# Mutating a minibinder against enoyl-CoA hydratase

The target is an enoyl-CoA hydratase, an enzyme that adds water across the double bond of enoyl-CoA thioesters.

Target sequence, possibly a single domain of the protein: MKEVAYADLAGLVGQELGVSDWVEVTQERVNLFAEATGDHQWIHVDVERATKEIGGPIAHGFLTLSLIPMLGAGILRVTGVTRGINYGCDKVRFTGMVRVGKRVRMRQKLVSVEPKAGGLQMKNECTIEIEGEERPACVAETISVIYGA

Starting sequence of the 73-residue minibinder: VSVETNVALMDARDAAMELGYDLLDENPDGDNSELLAAMGELQQFFRDGITAEDRIERLARFGRAAQRVIERQ

Predicted structure:
């Protein structure tokens, strides 16, 4: 895990901050996401049909995006932060389907740090990689605003 | 249509989406309406009633839309 003080964060702009551990995308996780969002399309939750028709179930694209906070927790810690806001995303691209049973991980690059509303706006490029595949599951530009003392 | 064919169509769909995103990035101010519509059709690949023939046609429409964006550059 990379650790940086709030005042030094801008010095990391343009750098890859790190890569998370692998996490398995299980059918249980997909089923819970389906329940939470109401997205019960057969390609995600109908294991028998998905196996027969497309070689196995696949994760929701939004599930892969939603994993970013958990995966990112082990990549970067900014010290001296008093509060932070999950501000949103600029771009989100679902570029590859994740088959249930595959592992995913996040590669994080710090794109920019800019003053905003008395704090610092961080933009990160977050790439969700799929084990054994060149094409990522998801590429997202996430936006946080953090505040120092 | 075989499961192997459907898997191949899924791989082709993923590659097409990646190209589509690259073209949008290269042409942020262009008329991308046809490309966006074609990409939307690719995102709906697995709706009930969508056959392998329909998937092939969606990929073909994507190819034509992508070509038109490239030719206008």

The site has a largely helical side, including target W42, I43, R49, E53 and I54. The other side is made of strand and loop, including target R93, T95, G96, M97 and R135. The binder lays its first helix across both sides, while a loop carrying binder F46 and D48 meets the helical one.

All structures and effects on binding here are a model's predictions, plausible guesses rather than measurements. Each variant is built from and compared with the current lead, which is initially the starting design.

## L36->E

Problem: What happens when leucine becomes glutamate in the binder's second helix?

Solution: The modelled interface improves, and this variant becomes the current lead. Neither side chain makes a persistent contact with the target, so contacts do not explain the gain.

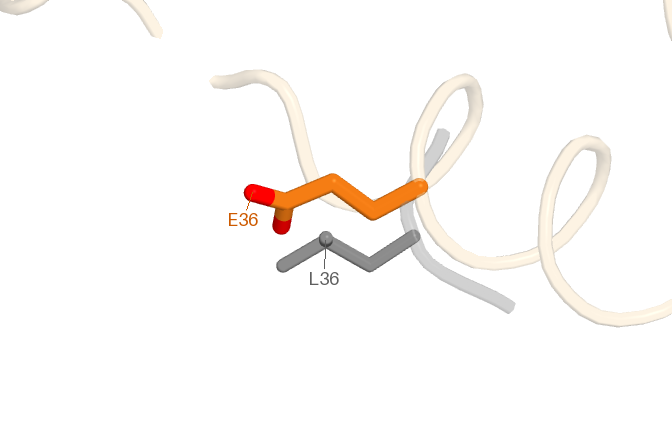
L36->E, with the old side chain gray and the new one orange; target residues, blue in these close-ups, are too distant to appear here. Each close-up shows one of several predicted models, with close polar atoms joined by dashes; only those that persist from model to model count as bonds in the text.

## E18->Q

Problem: What is the effect of removing this negative charge from the first helix?

Solution: It is predicted to be neutral, and the lead stays. Binder E18 packs against target R135 and forms a salt bridge with it, whereas glutamine only grazes target T95, R135 and P136. The salt bridge seems dispensable here, perhaps because binder D14 gains a backbone hydrogen bond to R135.

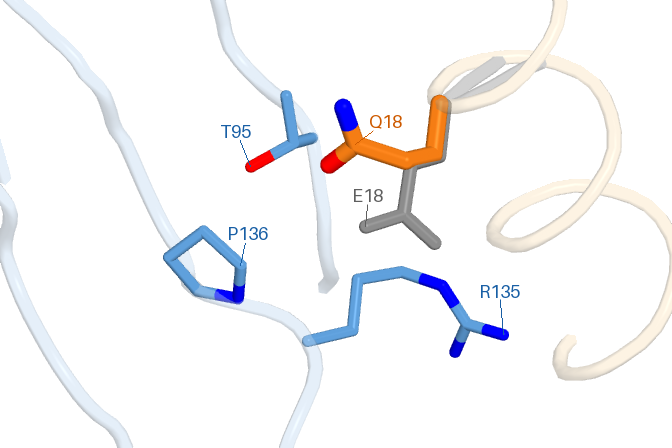
E18->Q with target T95, R135 and P136.

## A15->Q

Problem: How does a longer, polar side chain fare at this first-helix position?

Solution: The variant scores level with the current lead and is set aside. Alanine and glutamine both merely brush target R135, so the extra length appears to find little use. Binder M10 gains packing against target M97 without shifting the outcome.

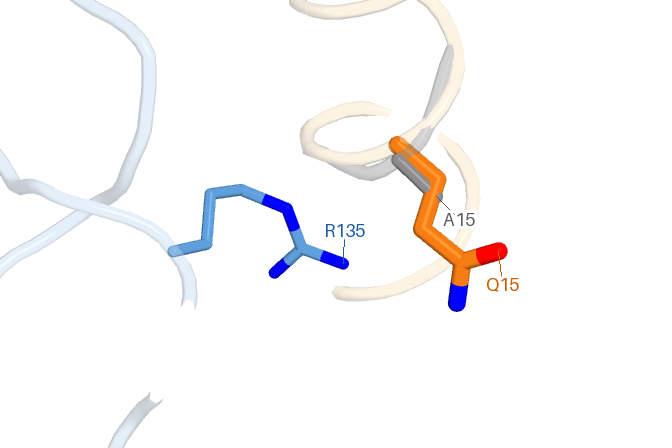
A15->Q beside target R135.

## D25->L

Problem: What follows from exchanging an acid for leucine late in the first helix?

Solution: The exchange is predicted to destabilize the complex and is dropped. Binder D25 forms a salt bridge with target R93, while leucine rests against target K91 and R93. It can touch their long side chains but cannot balance their positive charge, which probably makes it the poorer partner.

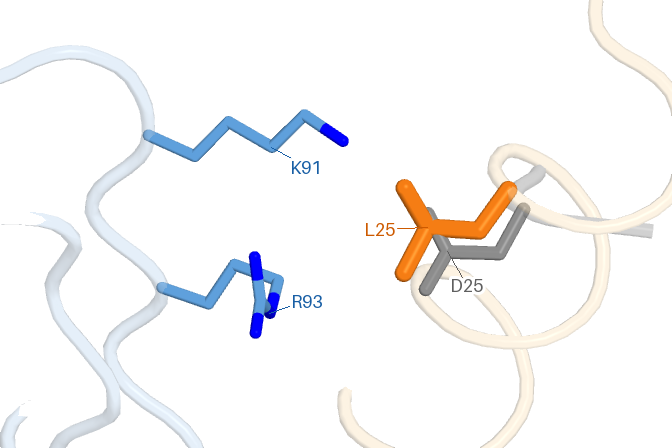
D25->L with target K91 and R93.

## D14->L + F46->Y

Problem: How do a leucine in the first helix and a tyrosine in the loop fare together?

Solution: The modelled interface deteriorates, so neither is kept. Binder L14 still lies against target G96 but loses aspartate's hydrogen bond to the M97 backbone and its contact with R135. Binder Y46 keeps the backbone hydrogen bond to target W42 and touches I43, but leaves I54 and M97. Its hydroxyl may suit that hydrophobic patch poorly, though either mutation could be responsible.

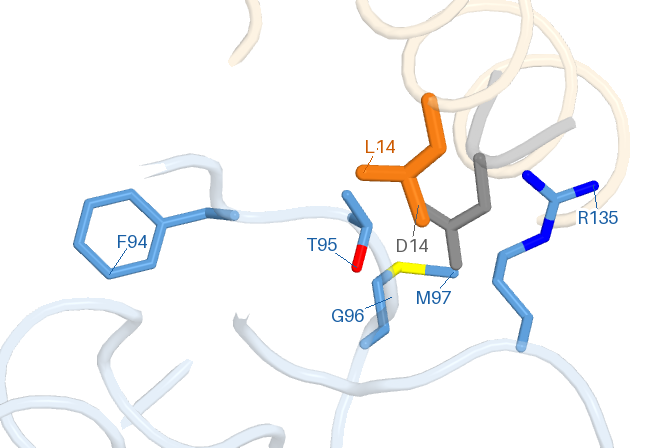
D14->L with target F94, T95, G96, M97 and R135.

## F46->G + D48->V

Problem: What do glycine and valine do in the binder's loop?

Solution: This variant is predicted to bind more weakly and is discarded. The model cannot place it reliably, so its contacts are unknown. Glycine removes the ring that sits against target I43, I54 and M97, and valine removes the charge paired with target R49. Either loss could plausibly loosen the loop's hold.

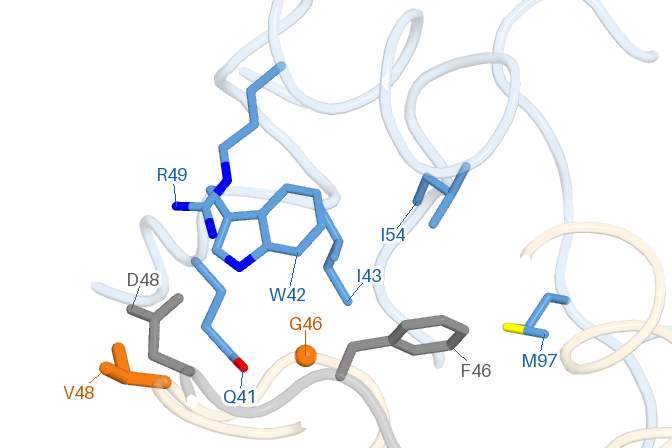
F46->G + D48->V with target Q41, W42, I43, R49, I54 and M97.

## M10->F + R13->F + A15->D + D25->E

Problem: What comes of placing two aromatic rings and two acids along the first helix?

Solution: The variant scores far below the current lead, which stays. No trustworthy binding arrangement emerges. In the lead, binder M10 touches target I54, R13 touches M97, A15 skims R135 and D25 pairs with R93. Rigid rings may fit badly where flexible chains lay, but the four effects cannot be separated.

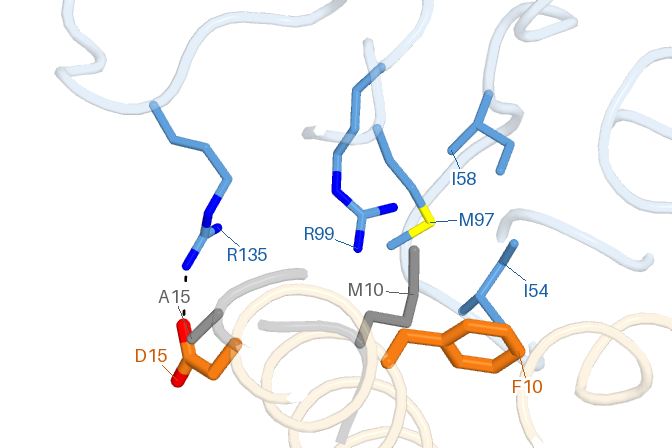
M10->F + A15->D with target I54, I58, M97, R99 and R135.

## M10->F + Y21->W

Problem: How does the first helix respond to these two bulkier side chains?

Solution: The pair is predicted to be deleterious and is not adopted. Binder F10 reaches target I58, M97 and R99 but gives up methionine's contact with I54. Binder W21 stays against target R93 but loses tyrosine's contact with T95. The new packing may not make up for what is lost.

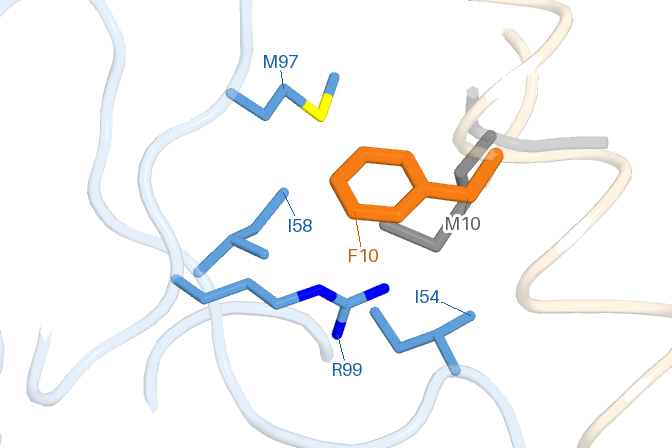
M10->F with target I54, I58, M97 and R99.

## V7->M + D14->S

Problem: What happens when one first-helix side chain grows and another shrinks?

Solution: The variant is predicted to bind more tightly, and both mutations enter the current lead. Binder M7 settles against target I54, G55 and R99, which valine only skims. Binder S14 trades aspartate's hydrogen bond to the target M97 backbone for one to the T95 backbone, and adds a backbone hydrogen bond to R135.

Binder R13 now also bonds to the target T95 backbone, and M10 packs against M97. A small polar residue may let the helix seat better on this loop, although neither mutation is tested alone.

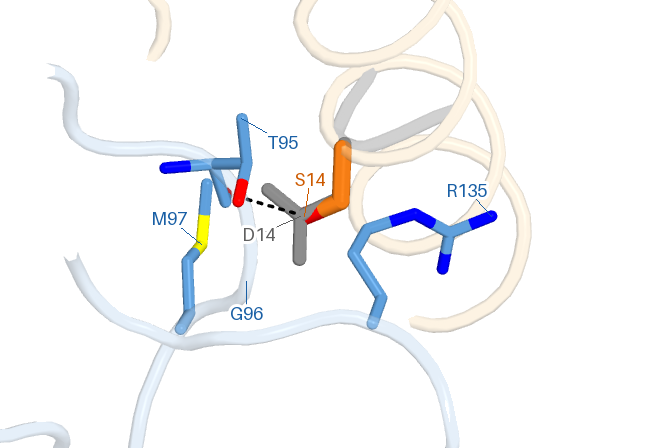
D14->S with target T95, G96, M97 and R135.

## R13->Y + E18->R

Problem: What results from tyrosine at binder position 13 and arginine at 18?

Solution: The modelled interface deteriorates sharply, and the lead is unchanged. Binder Y13 still touches target M97, but both it and S14 lose the hydrogen bonds to the T95 backbone. Binder R18 lies against target T95, giving up glutamate's salt bridge to R135. Since glutamine was tolerated at 18, the positive charge or the disturbed loop contacts seem likelier causes than the missing bridge.

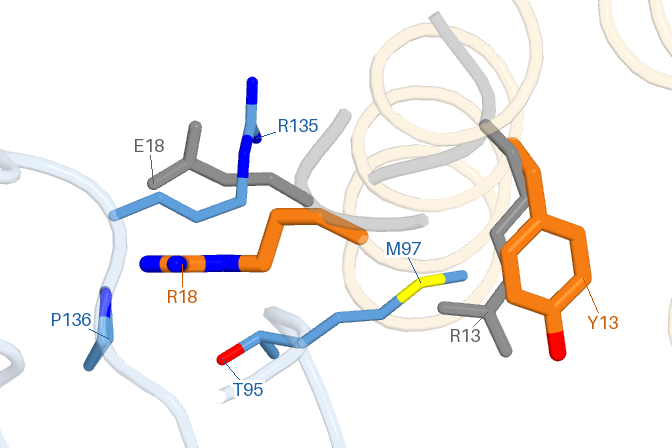
R13->Y + E18->R with target T95, M97, R135 and P136.

## R13->W + A15->Q + E18->Q + F46->M

Problem: How do three first-helix mutations combine with a methionine in the loop?

Solution: Together they are predicted to stabilize the complex, and all four join the current lead. Binder W13 gives up arginine's hydrogen bond but spreads across target T95, G96 and M97, a stretch that may suit a broad, flat ring. Binder Q18 rests against target T95 and R135, while Q15 stays peripheral. Target R135 loses its salt bridge to position 18 but gains one with binder D11, plus a hydrogen bond from S14.

Binder M46 keeps the packing on target I43, I54 and M97. It lets go of target W42, which now hydrogen-bonds with binder D48. The credit belongs to the combination.

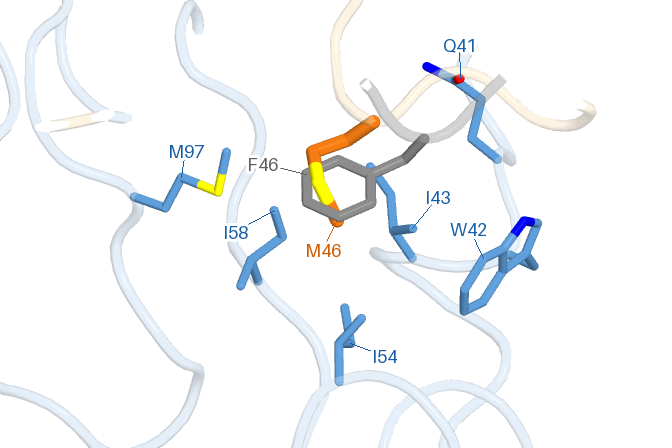
F46->M with target Q41, W42, I43, I54, I58 and M97.

## M10->V + R47->K

Problem: What do a shorter hydrophobic residue in the helix and a different base in the loop do?

Solution: They are predicted to be strongly deleterious and are dropped. Binder M10 spans target I54, I58 and M97, whereas valine reaches only M97. Binder K47 keeps arginine's charge but loses its packing against target Q41. Reach may matter at either position.

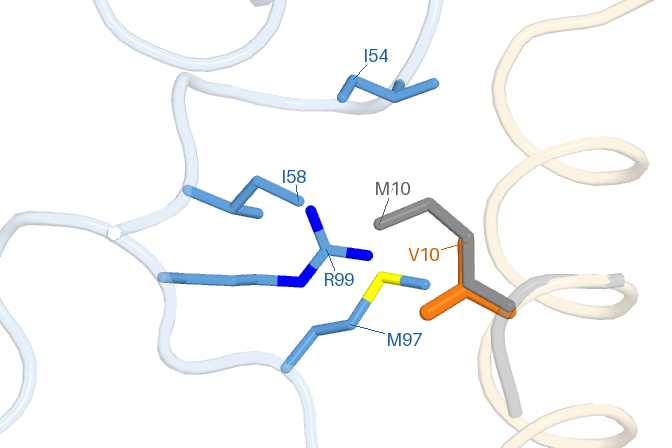
M10->V with target I54, I58, M97 and R99.

## M7->T

Problem: How does a small polar residue compare with methionine early in the first helix?

Solution: The modelled interface is about as good as before, and the lead retains M7. Threonine only brushes target I54 and R99, where methionine packs against both and G55. That packing appears optional, which hints that S14 mattered more in their joint gain.

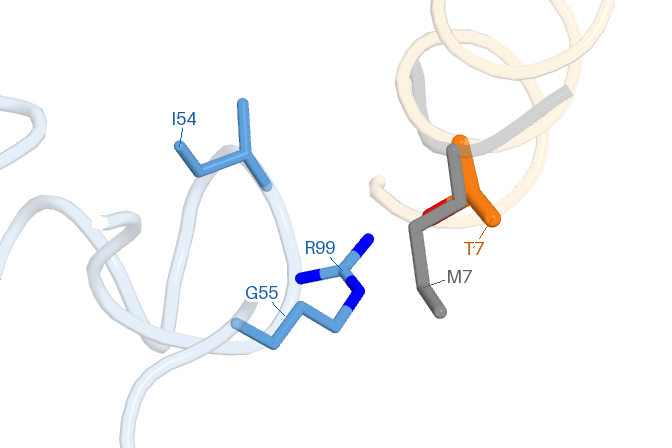
M7->T with target I54, G55 and R99.

## M17->F + R47->K

Problem: What happens when phenylalanine in the first helix accompanies the loop lysine?

Solution: The variant is predicted to bind much more weakly and is discarded. Binder F17 loses methionine's contact with target T95 and just grazes F94. Binder W13 leaves target T95 and G96, and S14 loses its bond to the T95 backbone, so the ring may push the helix off this loop. However, binder K47 again loses target Q41, and this mutation could contribute to both setbacks in which it appears.

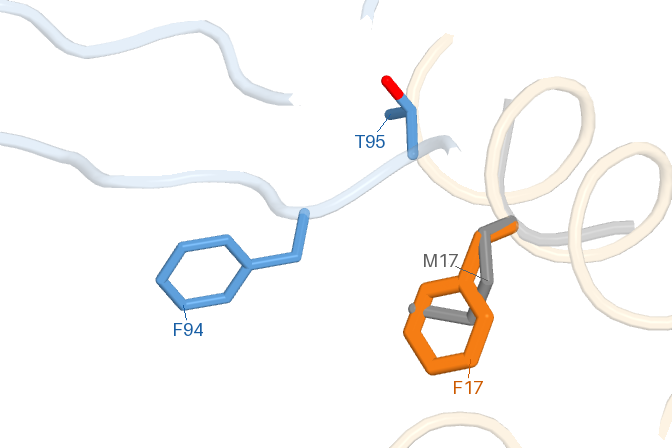
M17->F with target F94 and T95.

## W13->R + S14->N + Q15->A + M46->F

Problem: What is the effect of restoring three starting residues while placing asparagine at 14?

Solution: It is predicted to destabilize the complex greatly, so the lead stands. Binder R13 touches only target M97, and N14 lacks serine's hydrogen bonds to T95 and R135. Binder D11 loses its salt bridge and M17 its packing. Binder A15 remains marginal, while F46 regains the backbone bond to target W42. The restored residues all served in an earlier lead, which casts suspicion on asparagine without isolating it.

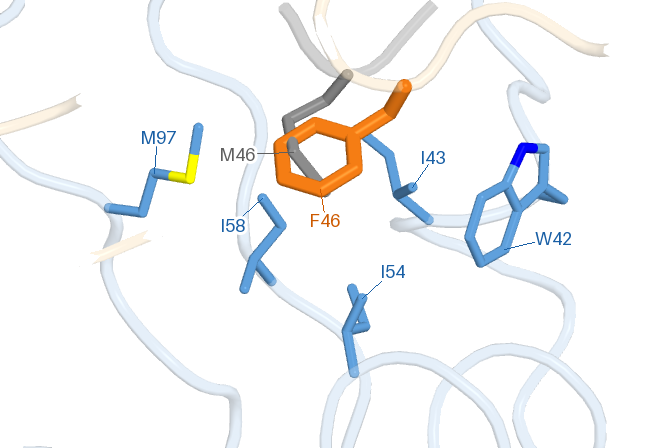
M46->F with target W42, I43, I54, I58 and M97.

## V3->W

Problem: How does tryptophan fare near the binder's N-terminus?

Solution: It scores below the current lead and is not kept. Binder V3 nestles against target K52, E53 and I54, while tryptophan touches only the last two. A compact side chain seems to fit this helix end better than a large ring.

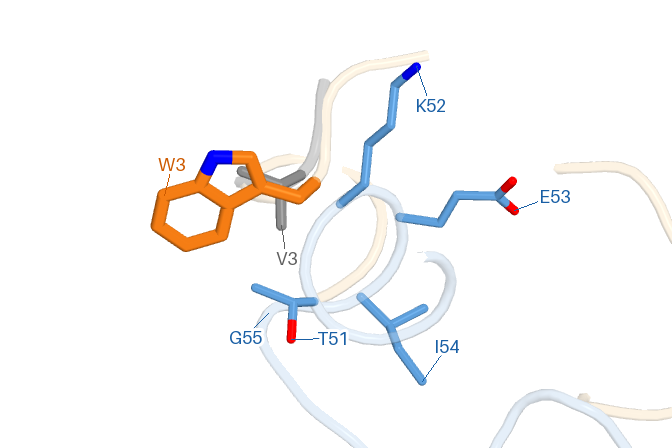
V3->W with target T51, K52, E53, I54 and G55.

## Q15->A

Problem: What happens if binder position 15 alone returns to alanine?

Solution: The mutation is predicted to be neutral, and Q15 stays. Both residues make only glancing contact with target R135. This matches the earlier swap in the other direction and suggests that Q15 adds little.

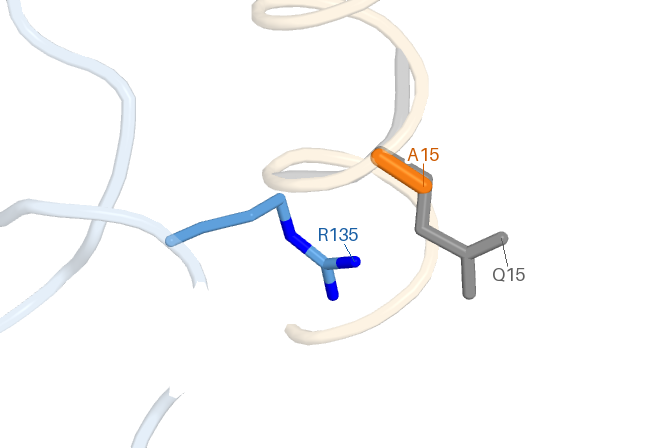
Q15->A beside target R135.

## V3->Q + N6->D + Q18->E + Y21->L

Problem: What follows from four mutations spread along the first helix?

Solution: The variant falls far below the current lead in score and is dropped. Its position on the target is too uncertain to read contacts from. Binder N6 hydrogen-bonds to the target E53 backbone, and aspartate lacks its donor group while bringing a like charge near E53. The packing of binder V3 on target K52 to I54, and of Y21 on R93 and T95, may also suffer. Glutamate at 18 was tolerated in earlier leads.

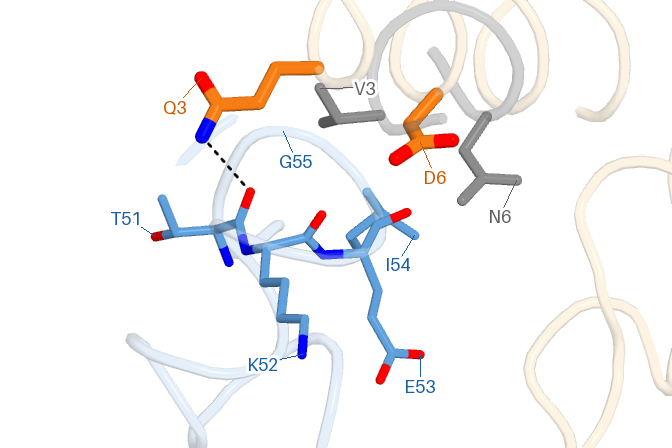
V3->Q + N6->D with target T51, K52, E53, I54 and G55.

## W13->E + Q15->R

Problem: What does a pair of opposite charges do in the first helix?

Solution: The modelled interface deteriorates markedly, and neither is kept. Binder E13 has no lasting target contact, abandoning tryptophan's place on T95, G96 and M97. Binder R15 brings positive charge close to target R135. Binder S14 also loses its hydrogen bonds and M17 its contact with target T95. Lost packing and repulsion may both contribute.

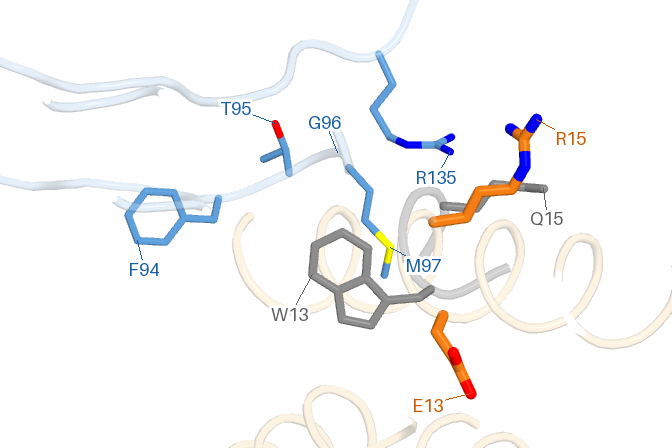
W13->E + Q15->R with target F94, T95, G96, M97 and R135.

## The final design

The best design carries V7->M + R13->W + D14->S + A15->Q + E18->Q + L36->E + F46->M. It scores far above the starting design, and its interface is modelled with confidence.

Final sequence: VSVETNMALMDAWSQAMQLGYDLLDENPDGDNSELEAAMGELQQFMRDGITAEDRIERLARFGRAAQRVIERQ

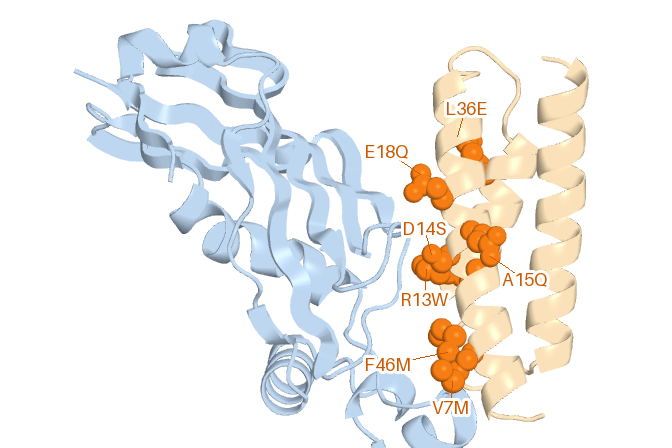
The final complex, with the target pale blue, the binder pale orange and the side chains that differ from the start as orange spheres.

## What this target wants from a binder

The predictions favor close contact with the target's T95 to M97 loop. That means a broad ring at binder 13, a small hydrogen-bonding residue at 14 and a flexible methionine at 17. Over the hydrophobic surface of target I43, I54, I58 and M97, they favor methionine at binder 10 and methionine or phenylalanine at 46. Much of this evidence comes from combined mutations.

Around that core, the favored binder offers acids at 11, 25 and 48 to target R135, R93 and R49. It also keeps a compact V3, a hydrogen-bond donor at N6, Y21 against target R93 and T95, and R47 against target Q41. Binder positions 7, 15 and 18 tolerate some variation, and E36 is favored for reasons the contacts do not reveal.

The predictions argue against tryptophan at 3 and leucine at 25. Less directly, they discourage phenylalanine at 10 or 17, larger side chains at 14, glycine at 46, lysine at 47 and positive charge near target R135.